# Side-chain swaps in a nanobody against a Williamsia DUF6966 protein

The target is a DUF6966 domain-containing protein from Williamsia.

Target sequence: MSDAGDGVDIPEHLLGLLQGFELALETAGENFWARRIGEIRAAIAVGDPYAVQRLFTSFGGSGSLNDLQLEGDVRRMSSEIYLIAKETWHQIRHAN

Starting nanobody, numbered sequentially along the chain: EVQLQASGGGLVQAGGSLRLSCAASGSIRSITGMAWYRQSPGKERELVAKSFSRFTLYADSVKGRFTISNDAAKNTVDLQMNSLKPEDTAVYYCNANVLRRVGGPYEIENVWGQGTQVTVSS

Predicted starting complex, target first:
């Protein structure tokens, strides 16, 4: 049942995934993206509705996450986060 | 509230193995990930291995030698350490990420267990 002050629910697992992905990026030496993902995670955690949009758009365009040559589990993490961000942002845009 | 209890450290010769165990208790449904970190004297605490969702993550220095695993029935996360080297000598810390929700905003809290010494002699 939704809360009285509801909007689009942020999937709780997204925050855990982002924290793990942040650490994976640090381990891979991708410090710029690790910092940016951490900032986006923090904004999502405090309810910034546009932080999910910023996450989703981080996967498009030149200089985006897609330009990184991520491998193995880190690449799979990135793909899962993209799909969750895409769906969550779509829901946020259509909440009302 | 989440509490962590780490065990399994000790002294071992190079090439040997140890298994560390971390038992979580309390509000364990709030845990989003568990990890092992280590700290050598004069250095910053560093990640060794992390388990979250269906993913695992390892420091490059331990890949292929260490394995992190979960036992949901016992609420434990273990670190199997094989082919140990003197460079692996450190205090090892278990860590849990705990998701907290107060009204609307979420916070992720880091909970730490006590350190357990691992000493690898040549």
């Amino acid at each position: 049942m939704s809360d009285a002050g509801d909007g689009v629910d942020i999937p709780e697992h997204l925050l855990g995934l982002l924290q793990g992905f942040e650490l994976a990026l640090e381990t891979a030496g991708e410090n710029f993206w690790a910092r940016r993902i951490g900032e986006i995670r923090a904004a999502i955690a405090v309810g910034d509705p546009y932080a999910v949009q910023r996450l989703f758009t981080s996967f498009g365009g030149s200089g985006s996450l897609n330009d990184l040559q991520l491998e193995g589990d880190v690449r799979r993490m990135s793909s899962e986060i993209y799909l969750i961000a895409k769906e969550t942002w779509h829901q946020i845009r259509h909440a009302n | 509230e989440v509490q962590l209890q780490a065990s399994g450290g000790g002294l071992v010769q190079a090439g040997g193995s140890l298994r560390l165990s971390c038992a979580a208790s309390g509000s364990i449904r709030s845990i989003t990930g568990m990890a092992w970190y280590r700290q050598s004297p004069g250095k910053e605490r560093e990640l060794v291995a992390k388990s979250f969702s269906r993913f695992t993550l390892y420091a490059d220095s331990v890949k292929g030698r260490f394995t992190i695993s979960n036992d949901a029935a016992k609420n434990t996360v273990d670190l199997q350490m094989n082919s140990l080297k003197p460079e692996d000598t450190a205090v090892y810390y278990c860590n849990a990420n705990v998701l907290r929700r107060v009204g609307g905003p979420y916070e992720i809290e880091n909970v730490w267990g006590q350190g357990t010494q691992v000493t690898v002699s040549s």

All structures and binding outcomes described here are computed predictions, not measurements.

## The CDR1 and CDR2 surface

The first mutant, T32L+F52Y, is predicted to bind far worse than the starting nanobody. Originally, binder T32 only grazes target G16 and Q19, while binder F52 rests against target L17, G20 and M77. The mutant cannot be placed reliably on the target, so contacts do not explain the loss, and neither swap can be blamed alone.

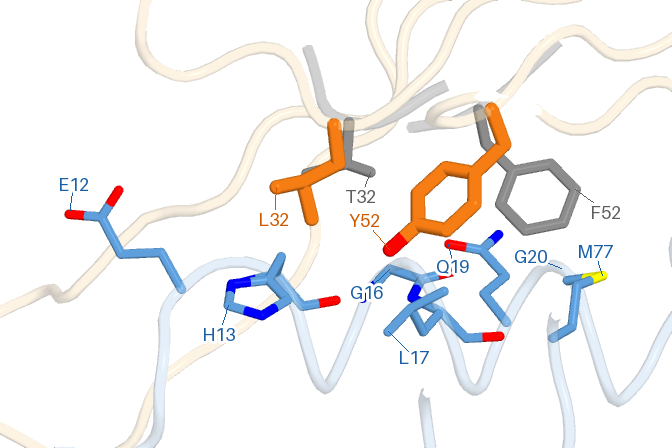
T32L+F52Y near target G16, L17, Q19, G20 and M77, with old side chains in gray, new ones in orange and target residues in blue. Only one of the repeated predictions is pictured each time, with dashes for its possible hydrogen bonds; the text follows the consensus of the predictions, so the two can differ.

With K50Y, computed binding goes up, and this mutant becomes the best design so far. Like the lysine, the tyrosine meets target G20 and L23. Nearby, binder F52 shifts from target G20 and M77 toward H13 and G16, and the backbone of binder T56 gains a hydrogen bond to target D73. Glycine leaves an open patch on a helix, which a flat, uncharged ring plausibly covers better than a flexible, charged chain.

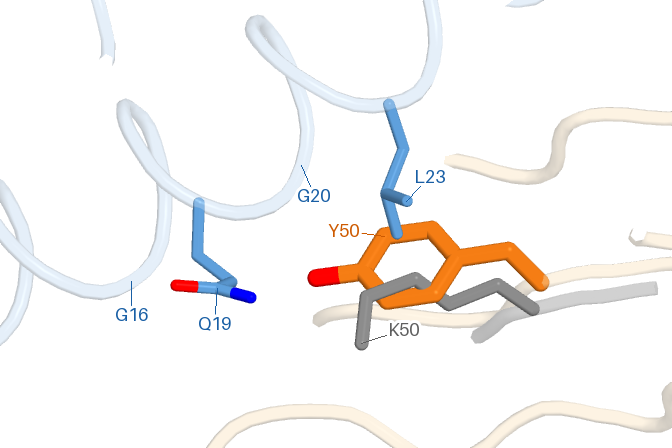
K50Y beside target G20 and L23.

## The CDR3 loop

Y106Q is predicted to be strongly deleterious. Binder Y106 lies against target E12, L15 and A45 and hydrogen-bonds to E12. Glutamine keeps the L15 contact and a main-chain hydrogen bond with A45 but gives up the rest, and binder I108 loses touch with target R41. The backbone link thus seems insufficient without the surface a ring provides.

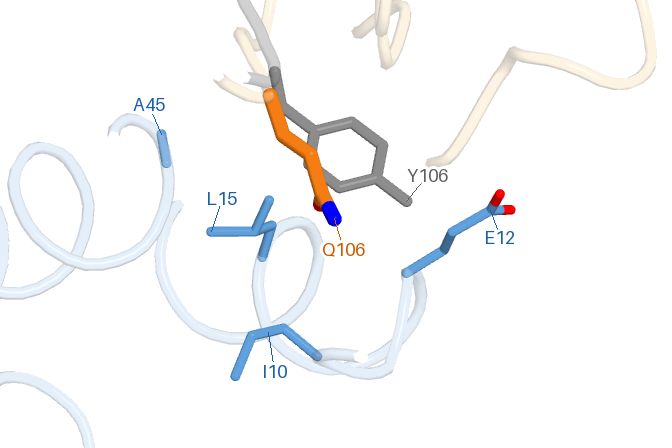
Y106Q among target I10, E12, L15 and A45.

## CDR2 across the target helices, with CDR3 alongside

Predicted affinity is higher with L57F, which is carried forward with K50Y. In the preceding design the leucine reaches only target A24, whereas phenylalanine also touches G20, L23, V74 and M77. The ring appears to fill a nonpolar space between two helical stretches of the target.

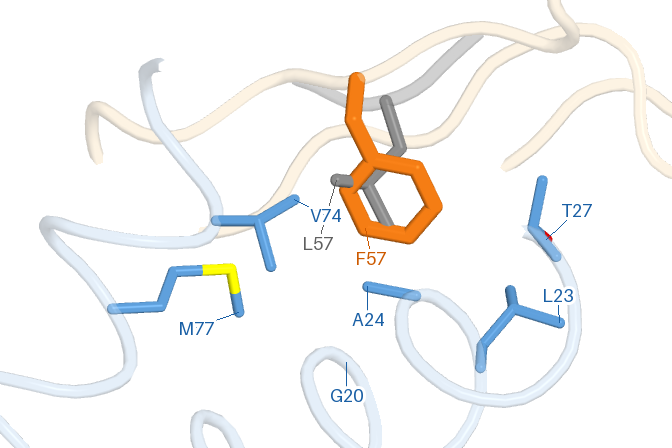
L57F among target G20, L23, A24, V74 and M77.

F55W+L99Y sends computed binding sharply down. At binder position 55, tryptophan keeps the phenylalanine's contacts with target L17, R76, M77 and E80 and adds a hydrogen bond to E80, but leaves D73. At 99, tyrosine stays on target L15 and trades the E12 contact for a hydrogen bond to R41. Binder Y50 and N97 also gain hydrogen bonds, while T56 loses its bond to target D73 and binder F57 leaves target L23. The new bonds apparently fail to offset a disturbed fit, for which either larger residue could be responsible.

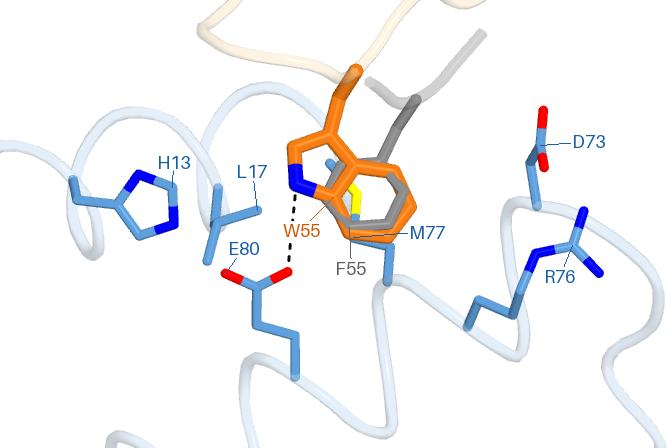
F55W beside target L17, D73, R76, M77 and E80.

The F57S mutant is predicted to bind much worse than the best design so far. Serine retains only target A24, abandoning G20, L23, V74 and M77. An added hydrogen bond from binder T56 to target D73 does not compensate, which supports the idea that position 57 needs nonpolar bulk.

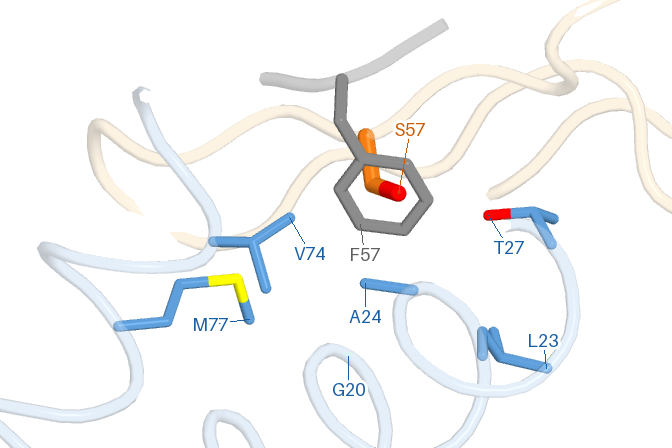
F57S with target G20, L23, A24, V74 and M77.

Y50S is predicted to be severely damaging. Serine makes no lasting contact where tyrosine covers target G20 and L23. Binder F52 moves toward target Q19 and G20 and away from H13, G16 and L17, suggesting that the ring at 50 both covers the helix and holds its neighbor in place.

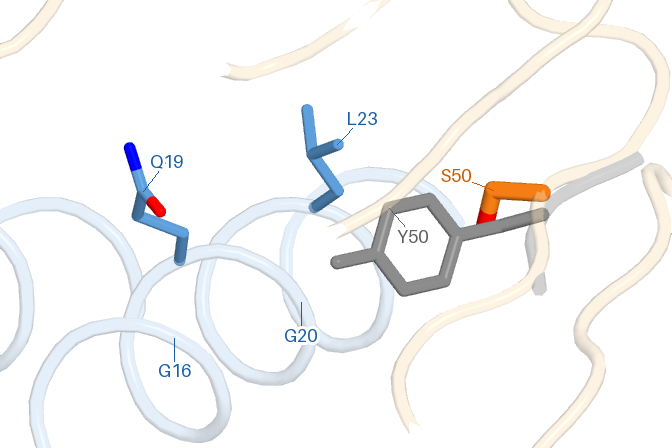
Y50S facing target G16, Q19, G20 and L23.

For N97K+Y106F, predicted affinity is lower. Lysine at binder position 97 touches target Q19 as asparagine does, and phenylalanine at 106 preserves the contacts with target E12, L15 and A45, including the backbone bond. These unchanged contacts leave the decline unexplained; the added charge or the missing hydroxyl could be involved.

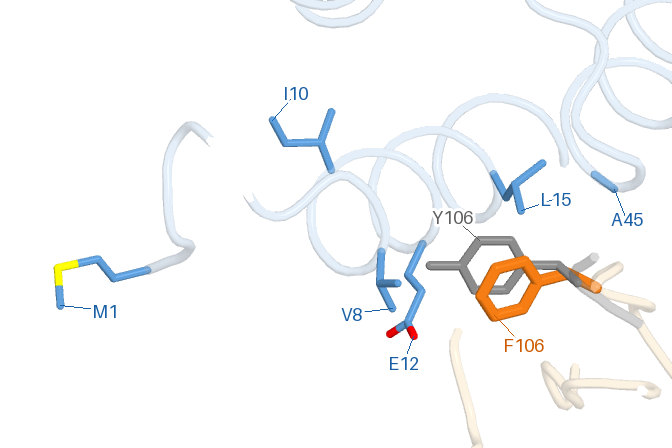
Y106F near target E12, L15 and A45.

Computed binding goes down with F57M. Methionine holds target A24 and V74 but misses G20, L23 and M77. The loss is smaller than with serine and agrees with the leucine result: a nonpolar chain seems to do part of the job, while the broad ring spans the site more fully.

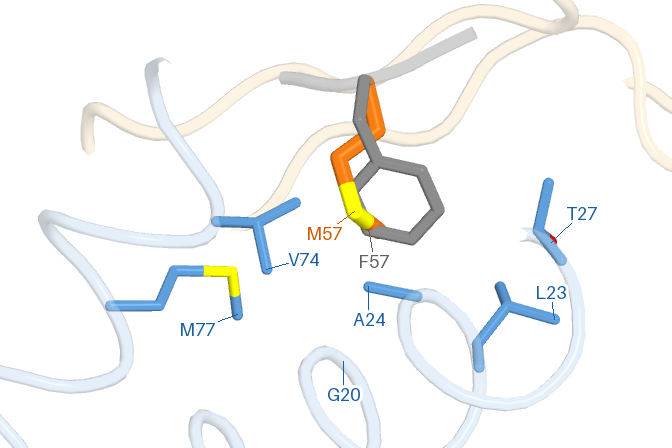
F57M amid target G20, L23, A24, V74 and M77.

F55L gives a much lower predicted affinity. Leucine keeps target D73 and M77 but loses L17, R76 and E80, and the salt bridge from binder R54 to target E80 disappears. A new hydrogen bond from binder Y50 to the backbone of target G16 does not make up the difference. Phenylalanine probably suits this site by lying along both nonpolar residues and the carbon stems of charged ones.

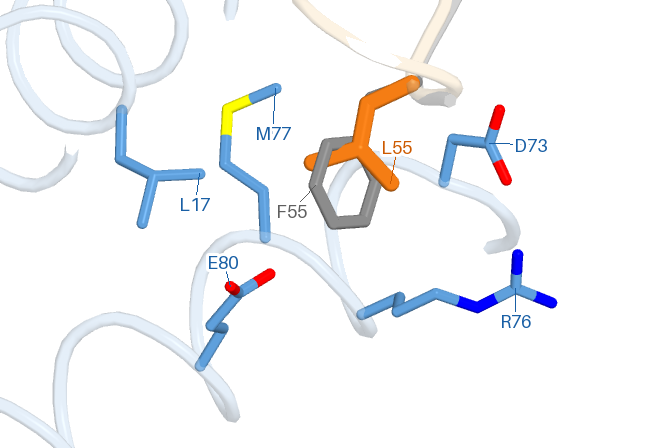
F55L against target L17, D73, R76, M77 and E80.

The Y50F swap is predicted to be deleterious. The ring still covers target G20 and L23 and even adds Q19, so lost contacts do not account for the result. The hydroxyl seems to matter, perhaps through the bond to the backbone of target G16 seen in some other mutants, although the best design so far does not show that bond.

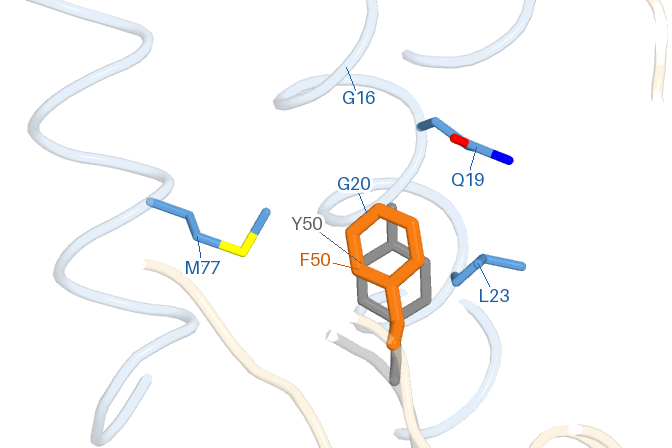
Y50F next to target G16, Q19, G20 and L23.

## Around target H13 and the rim of the interface

F52Y+P105I is predicted to be advantageous, and both swaps join the best design so far. Tyrosine at binder position 52 keeps the contacts with target H13, G16 and L17 and adds hydrogen bonds to the side chain and backbone of H13. Isoleucine at 105 touches target V46, as proline does. The new bonds are a plausible source of the gain, but the two swaps are not separated. The earlier loss with F52Y may therefore reflect T32L or the different surroundings before K50Y and L57F.

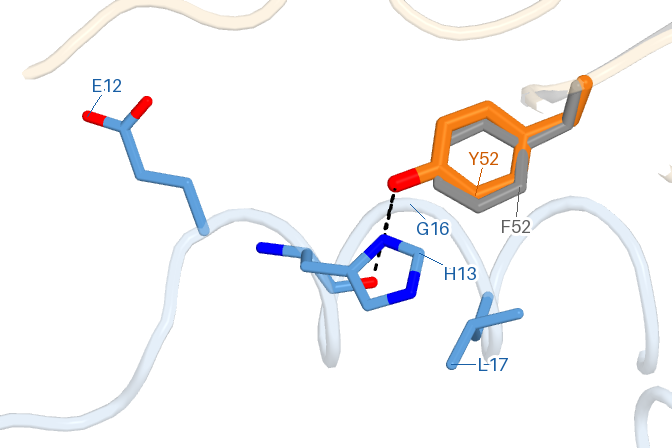
F52Y alongside target E12, H13, G16 and L17.

With Y52E, the nanobody is predicted to bind worse. Glutamate stays against target G16 and L17 and hydrogen-bonds to the L17 backbone, while binder T32 comes to rest on target G16. All interaction between position 52 and target H13 is lost, suggesting that the tyrosine's hold on this histidine contributes.

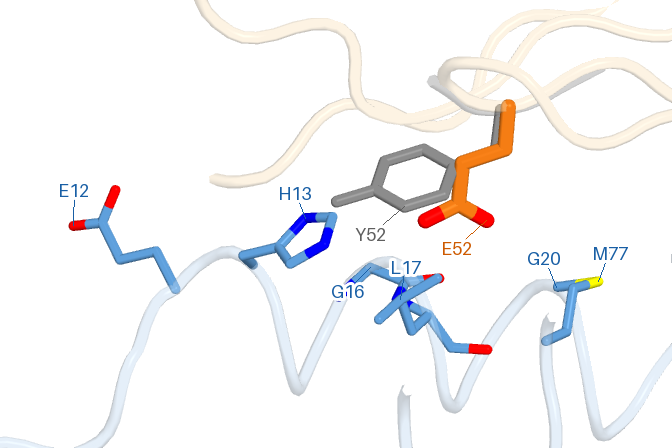
Y52E near target H13, G16 and L17.

N110D is predicted to be roughly neutral and is not carried forward. Neither asparagine nor aspartate at this CDR3 position makes a persistent contact with the target, which probably explains why the new charge matters little.

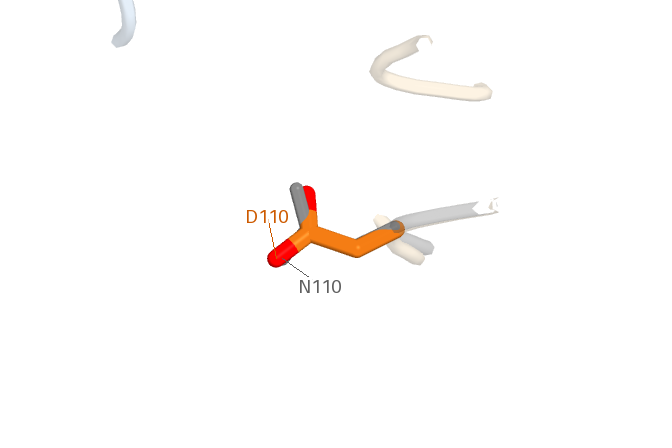
N110D, with no target residue close enough to be drawn.

Y52E+Y106F lowers computed binding relative to the best design so far. Binder E52 again exchanges target H13 for a bond to the L17 backbone, and binder F106 retains the tyrosine's contacts with target E12, L15 and A45. The decline is broadly like that of Y52E alone, hinting that the hydroxyl at 106 matters less than the ring.

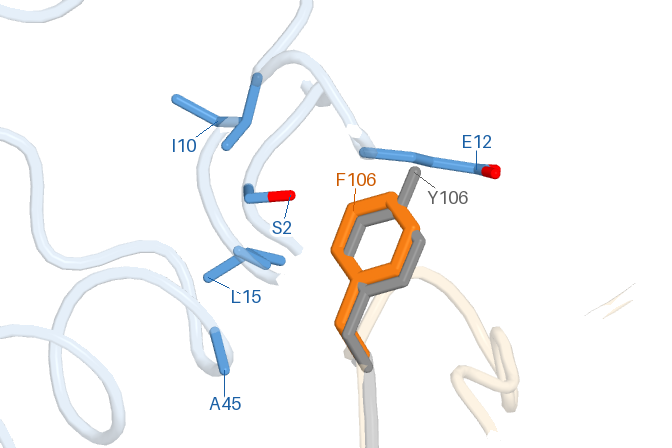
Y106F beside target I10, E12, L15 and A45.

Predicted affinity is far lower with Y50N. No dependable binding arrangement emerges, so the fate of the contacts with target G20 and L23 cannot be followed. Together with the serine result, this suggests that a small polar group cannot stand in for tyrosine.

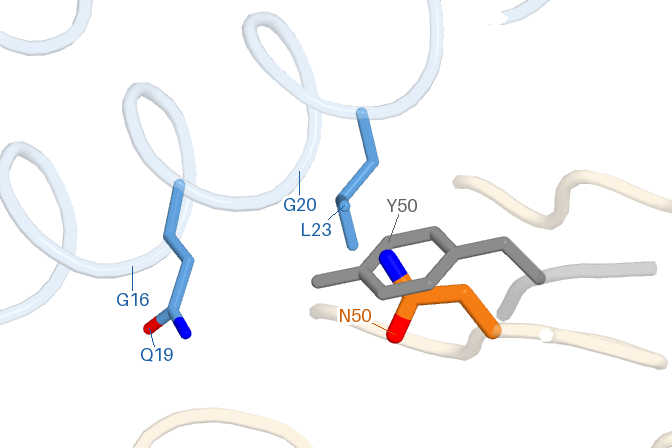
Y50N with target G16, Q19, G20 and L23.

Y52M+L99Y is predicted to be highly damaging. Methionine at binder position 52 keeps target G16 and L17 and reaches M77, but forfeits H13 and its hydrogen bonds. Tyrosine at 99 adds target L15 to the leucine's E12 contact, while binder Y106 loses its own contact with E12. Both mutants containing L99Y fare very poorly, so crowding in CDR3 is possible, though the swap is never tested alone.

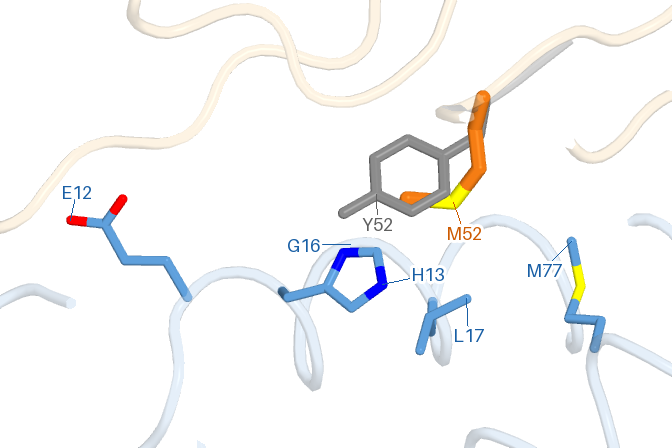
Y52M among target H13, G16, L17 and M77.

S53Q+I108V is predicted to be tolerated, with little change, and is not retained. Binder position 53 only brushes target H13 with either side chain. At 108, the shorter valine loosens the contact with target Q19 and just skims R41. Binder T32 gains a contact with target G16, and binder T56 a hydrogen bond to target D73. Both swapped positions may be peripheral, or small effects may cancel.

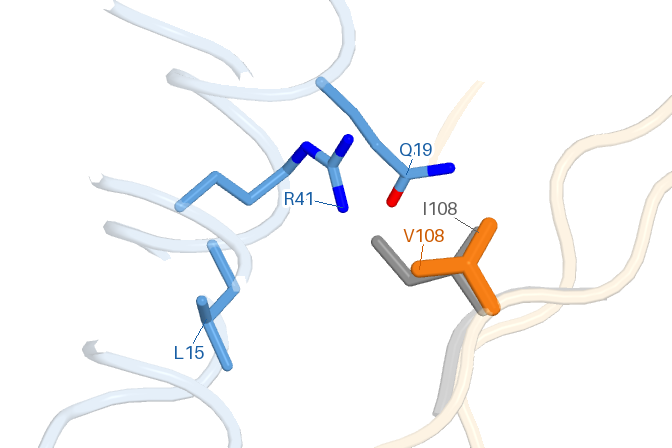
I108V near target L15, Q19 and R41.

## The interface as a whole

The best design overall carries K50Y+F52Y+L57F+P105I. It is predicted to bind far better than the starting nanobody, and its interface is modelled with confidence.

Final sequence: EVQLQASGGGLVQAGGSLRLSCAASGSIRSITGMAWYRQSPGKERELVAYSYSRFTFYADSVKGRFTISNDAAKNTVDLQMNSLKPEDTAVYYCNANVLRRVGGIYEIENVWGQGTQVTVSS

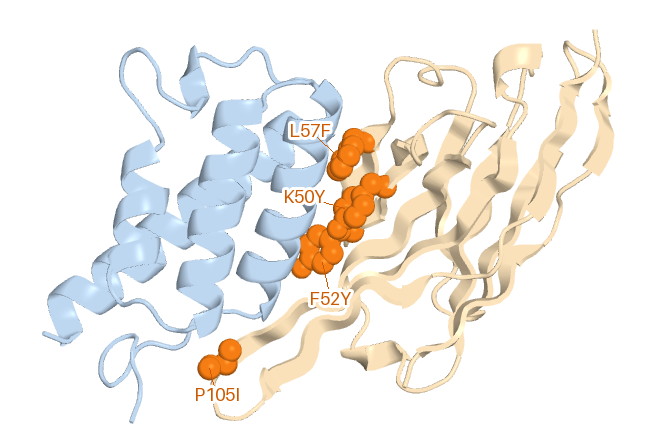
The final complex, with the target in pale blue, the binder in pale orange and side chains that differ from the start as orange spheres.

The predictions favor an aromatic CDR2 surface laid across the target's helices. Binder position 50 does best with tyrosine, ring and hydroxyl together, over target G20 and L23. With that in place, position 52 favors a tyrosine that can hydrogen-bond to target H13. Phenylalanine is preferred at 55, against target L17, D73, R76, M77 and E80, and at 57, where it bridges target L23 and A24 to V74 and M77. Around these rings, binder R54 forms a salt bridge with target E80, the backbone of binder T56 bonds to target D73, and framework L47 meets target L23 and T27.

In CDR3, the predictions favor a ring at 106, set against target E12, L15 and A45 and accompanied by a backbone bond to A45. Binder N97 and I108 flank target Q19, binder L99 meets target E12, and binder I105 meets target V46, though their individual contributions remain unresolved.

For predicted affinity, the swaps to avoid are small polar residues at 50 or 57, aliphatic replacements at 55 or 57, glutamate at 52 and glutamine at 106. Added bulk at 32, 55 or 99 is suspect, on the evidence of paired swaps only, and the changes tried at 53, 108 and 110 offer no clear gain. Extra hydrogen bonds do not rescue computed binding in mutants that lose the fit of the aromatic rings.